# Substitutions in a minibinder against anaphase-promoting complex subunit 10

The target was anaphase-promoting complex subunit 10 from Phaffomycetaceae.

Target sequence: MPESWQDLQDNSNDIDNSEIQDEDEEVNEYKDPVEEYTEGSRQIEALGLMDIGPMGSWSVSSFKQGCGVKELREDTPLSFWQSDGPQPHHLDIHFSKRVIVSRVSIFTDYSLDESYTPSKILVLSGTGFHDLVEVMTLELDRPSGWNHAVFTEIQGNKEGLKTFLIRILVVSNHQHGKDTHLRSVKVYSPQTTHTFDTSVLGPFTSRVLLSESTIR

Starting binder sequence: PSLEELMRKLGFDEEDRQVLRQLRRQIRRRGRWMAKFVVKYIRRRFKNRLPKSQLEELIRYFEEFARRQ

In silico complex, binder last:
Amino acid sequence: MPESWQDLQDNSNDIDNSEIQDEDEEVNEYKDPVEEYTEGSRQIEALGLMDIGPMGSWSVSSFKQGCGVKELREDTPLSFWQSDGPQPHHLDIHFSKRVIVSRVSIFTDYSLDESYTPSKILVLSGTGFHDLVEVMTLELDRPSGWNHAVFTEIQGNKEGLKTFLIRILVVSNHQHGKDTHLRSVKVYSPQTTHTFDTSVLGPFTSRVLLSESTIR
Amino acid sequence: PSLEELMRKLGFDEEDRQVLRQLRRQIRRRGRWMAKFVVKYIRRRFKNRLPKSQLEELIRYFEEFARRQ
């Protein structure tokens, strides 16, 4: 209560029994992470993009046992990578050939992770560790959900980022936290078949193929 | 009581049951320290979907489960 409410002080032992506080800022501003994760990824896929992260080799700078690359790659926002080493922290995703990346999406949640939540992330690109260059900075203020580095909307990257290696570098966390959490990272590339009209897909999407002479 | 018994008692649908099983698995695999993240998530997901007494019963289950890890 930012005002001079005197009566509230008289029952100070349960003072913030205030229904008056009203509208409970945390409650109304927050969406469930599972819903936000699912909805956000579906919206991006509806743009004709596909997550190519599975085609890459993933490594992290450090990790707490049980909270490493495997947990970061699970298809859920309920698990996370937790670093266990000095700042800055990084995730590398290395592809065996050059790929075109339209967007990198990073799932974080400040209300769950507090001081483990990144506040500044750099996205770097290169052929290997020796030629990594920064291609985008994300500044995050108490984030909730997907945060996107979109490469089709910046100067010089009209078709997207062409790269072999992506580094996600966590420079700092909220509340001066030392170790970080990332709950998911997805790397999106255009689906070339998405540009075809439905007549190209007709034989394989026909109901005839799904009709039941043997439902199975 | 087991988690399955508690979920049946509280009437959770299959989607919520799968989430709760995953959260228990997170604690089992990673240990007791995980409970604080799990409990924060449970409060947030179910705060407006369960009576307060049922929410606290659910949280007590996870806290007691974590203490045994």

All structures and binding outcomes described here were computed, and none was measured.

## Step 1: Position 37

Changing phenylalanine 37 to lysine, in the binder's third helix, reduced predicted binding. The ring had rested against target Tyr116 and His181. Lysine instead formed a salt bridge with target Glu114 and a hydrogen bond to the Ser111 backbone, and the pose shifted. The new polar contacts apparently did not repay the lost aromatic packing, so the starting design remained the current lead.

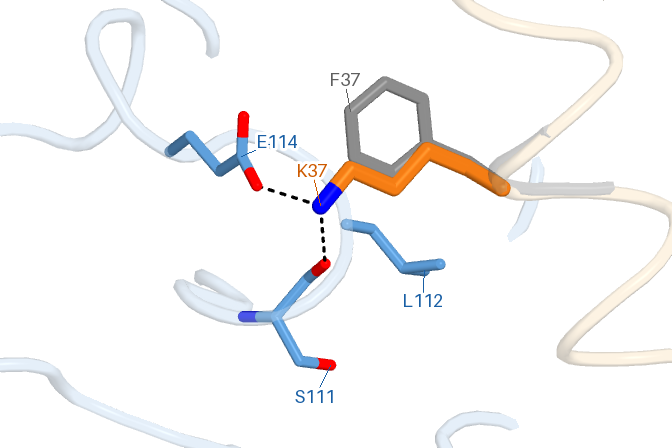
Phenylalanine 37 to lysine near target Ser111, Leu112 and Glu114, with the old binder laid onto the new pose, the old side chain gray, the new one orange and target residues blue. The close-ups each come from a single predicted structure, whose polar contacts are dashed; some don't hold up in repeat predictions, and the text doesn't count them.

## Step 2: Positions 30, 34, 44 and 47

This step combined arginine 30 to phenylalanine, methionine 34 to isoleucine, arginine 44 to alanine and lysine 47 to arginine. Predicted affinity fell sharply, and no reliable pose emerged. Binder Arg30 had hydrogen-bonded to the target's Gly66 backbone, and binder Arg44 had paired with target Asp109. Neither replacement could do the same, but no single substitution could be blamed.

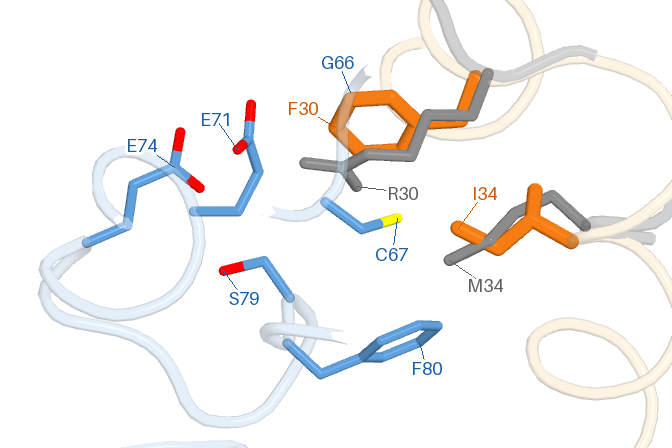
Arginine 30 to phenylalanine and methionine 34 to isoleucine, with target Gly66, Cys67, Glu71 and Phe80.

## Step 3: Position 41

With tyrosine 41 changed to phenylalanine, predicted affinity rose. This third-helix tyrosine had hydrogen-bonded to target Asp32 while touching Pro33, Leu78 and Leu112. Phenylalanine gave up that bond, kept the nonpolar neighbors and added target Val34 and Pro77. A ring without a hydroxyl probably suited this hydrophobic patch better. The variant became the current lead.

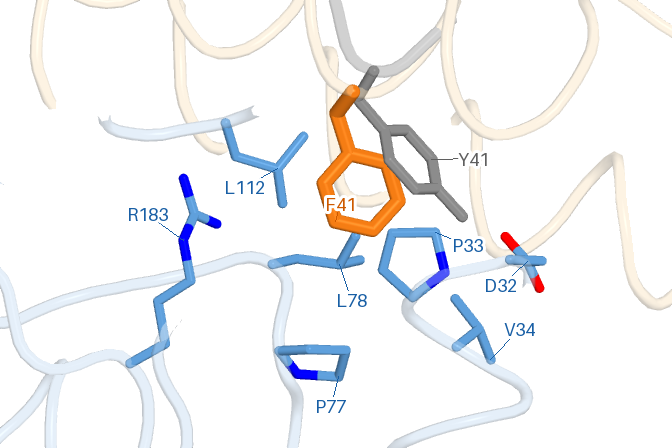
Tyrosine 41 to phenylalanine among target Asp32, Pro33, Val34, Pro77, Leu78 and Leu112.

## Step 4: Position 44

Substituting arginine 44 to tryptophan caused a large decrease in predicted affinity. In the current lead, this third-helix arginine formed salt bridges with target Glu36 and Asp109, and hydrogen bonds with Ser111, Ser144 and the Lys31 backbone. The variant could not be placed with confidence. A bulky, neutral ring seemed a poor match for such an acidic, polar site.

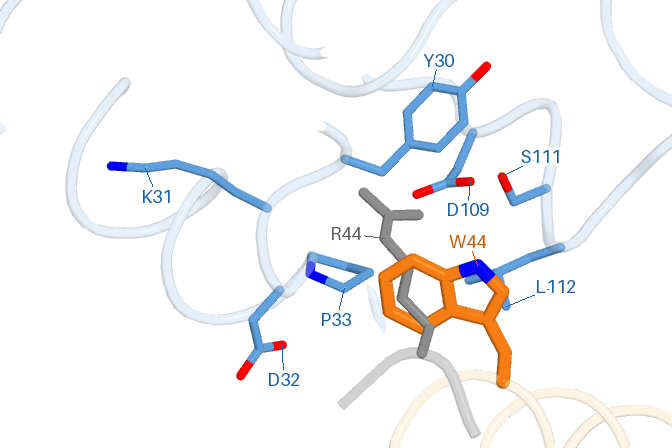
Arginine 44 to tryptophan near target Tyr30, Lys31, Asp109 and Ser111.

## Step 5: Positions 22, 29, 34 and 37

Glutamine 22 to tyrosine, arginine 29 to valine, methionine 34 to glutamate and phenylalanine 37 to tyrosine together underperformed badly in silico, leaving no dependable pose. Binder Met34 and Phe37 had both leaned on target Phe80. Putting a carboxylate beside that ring may have been costly, although its effect could not be separated from the others.

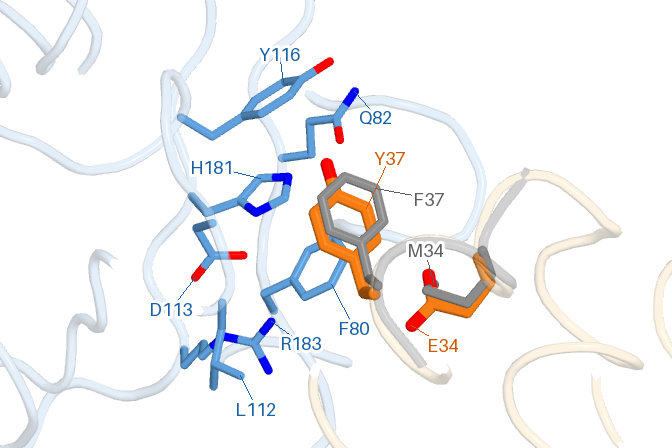
Phenylalanine 37 to tyrosine and methionine 34 to glutamate, laid onto the earlier pose, with target Phe80, Tyr116 and His181.

## Step 6: Position 44

Predicted binding after the substitution of arginine 44 to glutamine was greatly reduced, and the binder's placement became uncertain. Glutamine can donate hydrogen bonds, but it is shorter and cannot form a salt bridge with target Asp109. Since it is not bulky either, the result suggested that this site needed positive charge, reach or both.

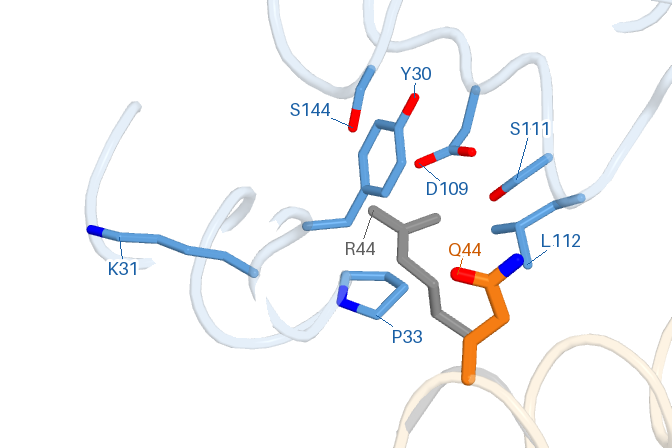
Arginine 44 to glutamine, laid onto the earlier pose, with target Asp109, Ser111 and Ser144.

## Step 7: Position 33

Changing tryptophan 33 to histidine, in the third helix, decreased predicted affinity. The indole had spread across target Lys64, Cys67, Phe80 and Gln82, whereas histidine only grazed Gln82. The smaller, more polar ring probably covered too little of this surface.

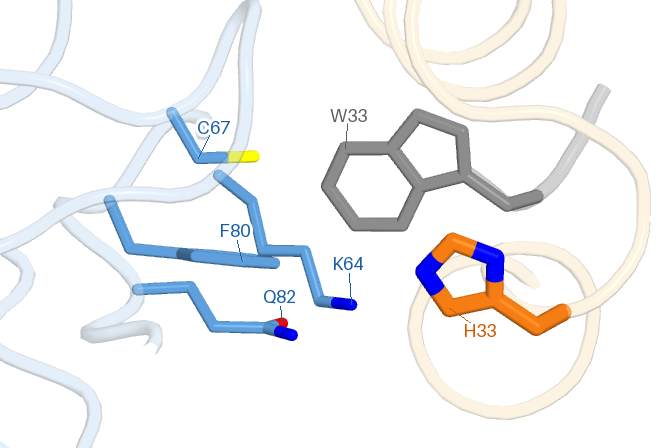
Tryptophan 33 to histidine, with target Lys64, Cys67, Phe80 and Gln82.

## Step 8: Positions 30, 34, 41 and 44

The substitutions were arginine 30 to tyrosine, methionine 34 to alanine, phenylalanine 41 to leucine and arginine 44 to tyrosine. Predicted affinity fell steeply, with no trustworthy pose. The binder lost the charges that had paired with target Glu71 and Asp109, and the side chains facing Phe80 and Leu78 shrank. Earlier steps made position 44 a suspect, without clearing the rest.

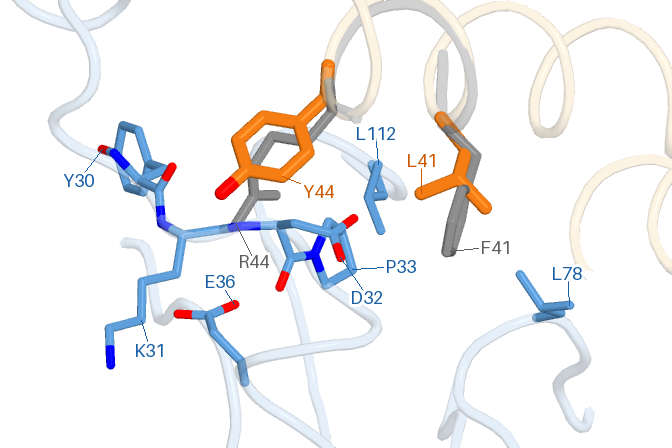
Arginine 44 to tyrosine and phenylalanine 41 to leucine, laid onto the earlier pose, with target Pro33, Glu36, Leu78 and Leu112.

## Step 9: Positions 22, 26, 33 and 44

A variant carrying glutamine 22 to arginine, glutamine 26 to valine, tryptophan 33 to glutamate and arginine 44 to tryptophan underperformed by a wide margin in silico. It had no well-defined pose. Tryptophan at binder position 44 had done this alone, so little could be learned about the other substitutions, including the removal of the indole from target Phe80.

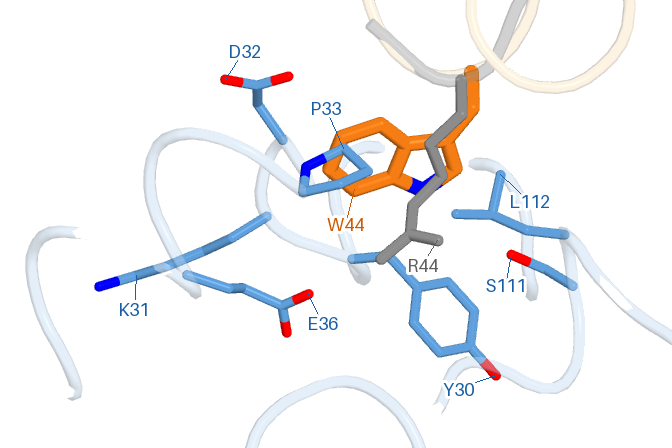
Arginine 44 to tryptophan, laid onto the earlier pose, with target Tyr30, Glu36, Ser111 and Leu112.

## Step 10: Positions 23, 30, 34 and 41

Leucine 23 to tyrosine, arginine 30 to tyrosine, methionine 34 to leucine and phenylalanine 41 to tyrosine came next. Predicted binding was strongly reduced, and no convincing complex formed. Restoring the binder's Tyr41 reversed step 3, but the starting design had docked with it. The other changes, facing target Leu78, Gly66 and Phe80, therefore probably contributed.

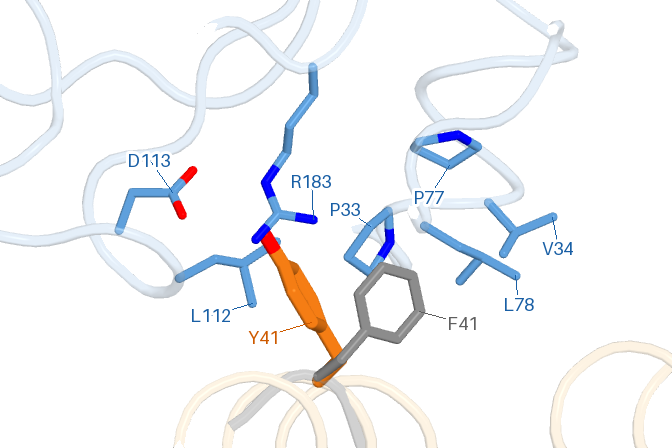
Phenylalanine 41 to tyrosine, laid onto the earlier pose, with target Pro33, Val34, Leu78 and Leu112.

## Step 11: Positions 19, 26, 30 and 48

With valine 19 to isoleucine, glutamine 26 to tyrosine, arginine 30 to methionine and asparagine 48 to aspartate, predicted affinity decreased greatly and the pose was unresolved. The binder's second helix had lain against target Leu78, Ser79 and Gly66. Crowding there was possible, as was a penalty for making the binder less positive against an acidic surface, but neither was isolated.

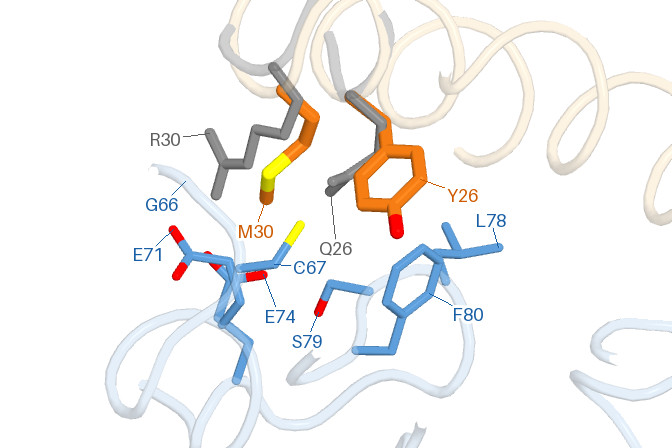
Arginine 30 to methionine and glutamine 26 to tyrosine, laid onto the earlier pose, with target Gly66, Glu71, Leu78 and Ser79.

## Step 12: Position 23

The substitution leucine 23 to glutamate, in the second helix, underperformed in silico. Leucine had packed against Leu78 in a target loop. Glutamate hardly reached it, and binder Phe41 also lost touch with target Pro77. A charged group was likely a poor partner for this nonpolar spot.

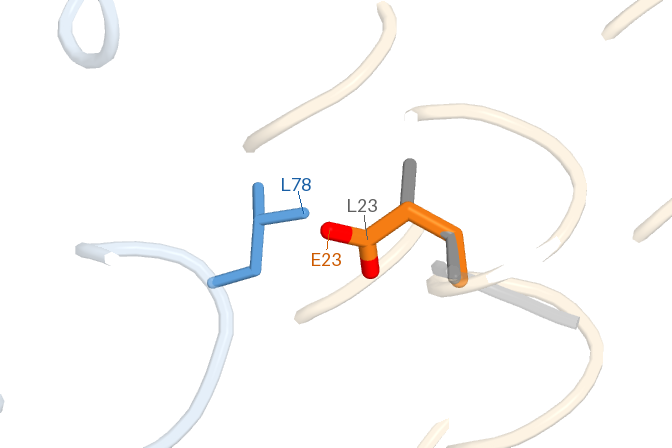
Leucine 23 to glutamate beside target Leu78.

## Step 13: Position 41

When phenylalanine 41 was changed to proline, predicted affinity fell. Proline retained target Leu112 but lost Pro33, Val34, Pro77 and Leu78. It probably left the hydrophobic patch underfilled, and it may also have strained the helix, since it lacks a backbone amide hydrogen.

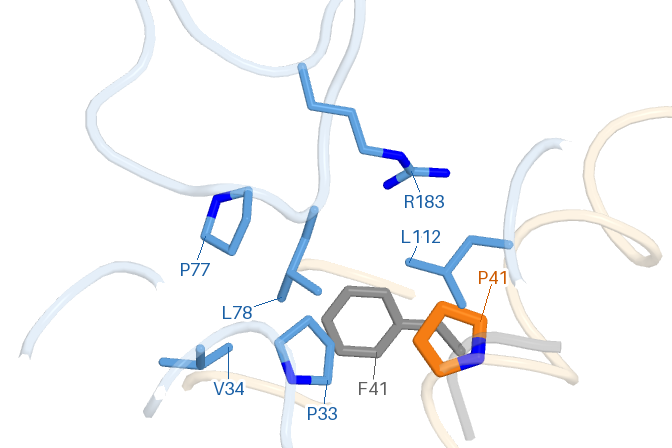
Phenylalanine 41 to proline among target Pro33, Val34, Pro77, Leu78 and Leu112.

## Step 14: Position 44

Changing arginine 44 to lysine produced a large increase in predicted affinity. Lysine kept the salt bridge to target Asp109, the hydrogen bonds to Ser111 and Ser144, and the packing against Pro33 and Leu112. It let go of target Tyr30, Lys31 and Glu36 and picked up Glu29.

Retaining a positive charge plausibly set it apart from glutamine and tryptophan. Its compact ammonium tip may have fitted better than arginine's broad guanidinium, though the contacts alone did not explain so large a gain. This variant became the current lead.

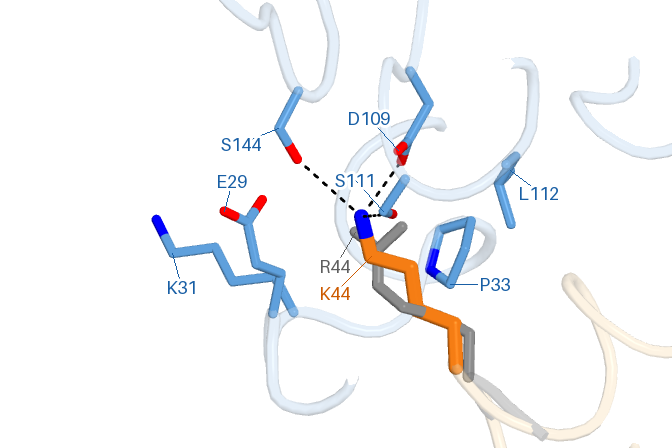
Arginine 44 to lysine, with target Glu29, Pro33, Asp109, Ser111, Leu112 and Ser144.

## Step 15: Position 52

Lysine 52 to arginine, in the fourth helix, left predicted binding essentially unchanged. Neither side chain made a lasting contact with the target, and the charge stayed the same. The substitution was not carried forward.

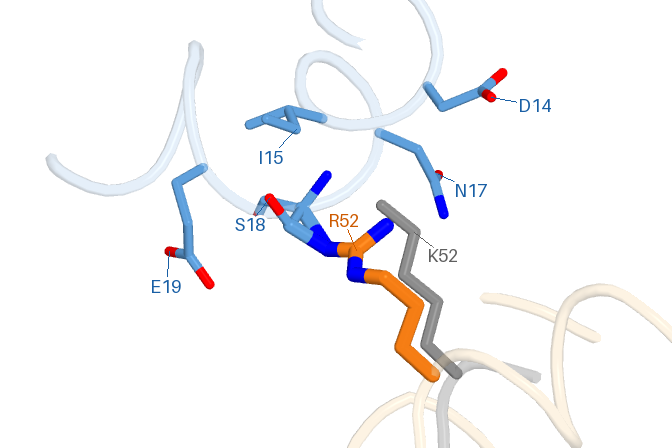
Lysine 52 to arginine, with target Asp14, Ile15, Asn17, Ser18 and Glu19.

## Step 16: Positions 22, 26, 33 and 44

This step brought glutamine 22 to methionine, glutamine 26 to valine, tryptophan 33 to phenylalanine and lysine 44 to glutamate. Predicted affinity fell heavily, and no credible pose remained. Reversing the charge that had paired with target Asp109 was the likeliest cause, although the smaller ring at binder position 33 could also have mattered.

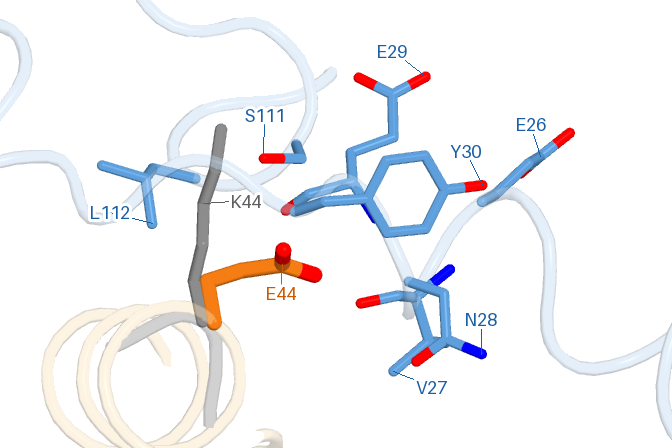
Lysine 44 to glutamate, laid onto the earlier pose, with target Glu29, Tyr30, Ser111 and Leu112.

## Step 17: Positions 22, 30, 36 and 48

Glutamine 22 to isoleucine, arginine 30 to alanine, lysine 36 to proline and asparagine 48 to arginine together improved predicted binding, and all were kept. Binder Ile22 offered a nonpolar side chain to target Leu78, and binder Arg48, in a loop, packed against target Tyr30, which asparagine had only brushed. Binder position 36 made no persistent contact before or after.

Alanine gave up the arginine's bonds to target Gly66 and Glu71. However, binder Arg29 now paired with target Glu71, and binder Arg25 with target Glu74, which may have compensated. Some packing was lost too, including binder Trp33 against target Phe80. No substitution could be credited individually.

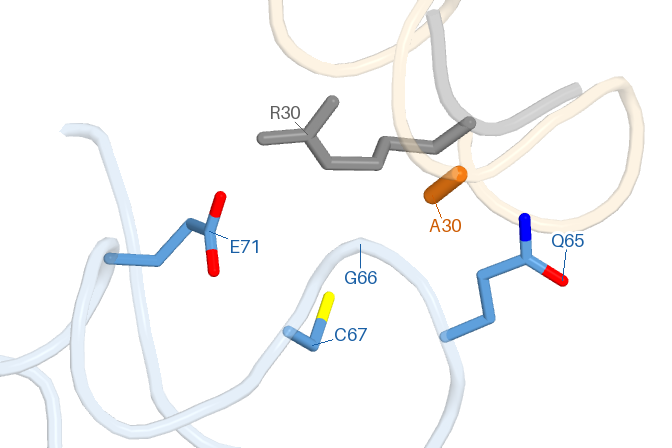
Arginine 30 to alanine, with target Gln65, Gly66, Cys67 and Glu71.

## The resulting design

The step 17 variant was the best overall. It had a confidently modelled interface and far outperformed the starting design in silico, carrying binder Ile22, Ala30, Pro36, Phe41, Lys44 and Arg48.

Final binder sequence: PSLEELMRKLGFDEEDRQVLRILRRQIRRAGRWMAPFVVKFIRKRFKRRLPKSQLEELIRYFEEFARRQ

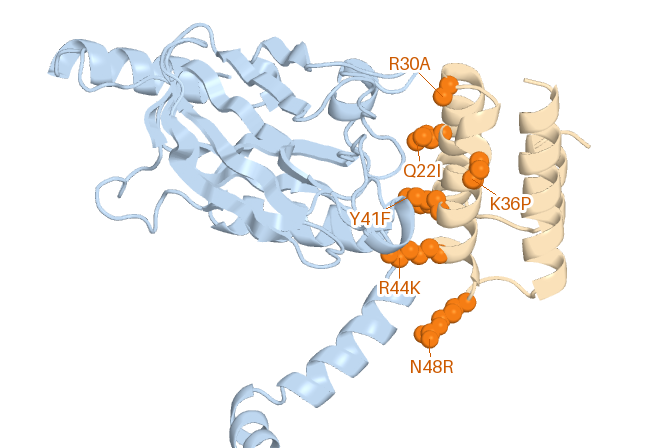
The final complex, with the target pale blue, the binder pale orange and side chains that differ from the start shown as orange spheres.

## What this target wants from a binder

The predictions favored a binder whose second and third helices combined hydrophobic packing with well-placed positive charge. At binder position 44 they favored lysine over arginine, facing target Asp109 and Ser111. Every variant without a positive charge there fared far worse.

Large rings were favored along the third helix: Trp33 against target Lys64, Cys67 and Gln82; Phe37 against target Phe80, Tyr116 and His181; and Phe41 against target Pro33, Val34, Leu78 and Leu112. Binder Val19, Ile22 and Leu23 gave target Leu78 nonpolar partners. Binder Met34 rested on target Phe80, though it was never changed alone.

Around this core, binder Arg25, Arg29, Lys40, Arg45 and Arg49 paired with target carboxylates, also without individual tests. Binder position 30 tolerated alanine in one combination, so its arginine was not essential.

The predictions argued against charged residues at binder positions 23 and 37, a small polar ring at 33, a hydroxyl or a proline at 41, and above all a neutral or acidic side chain at 44.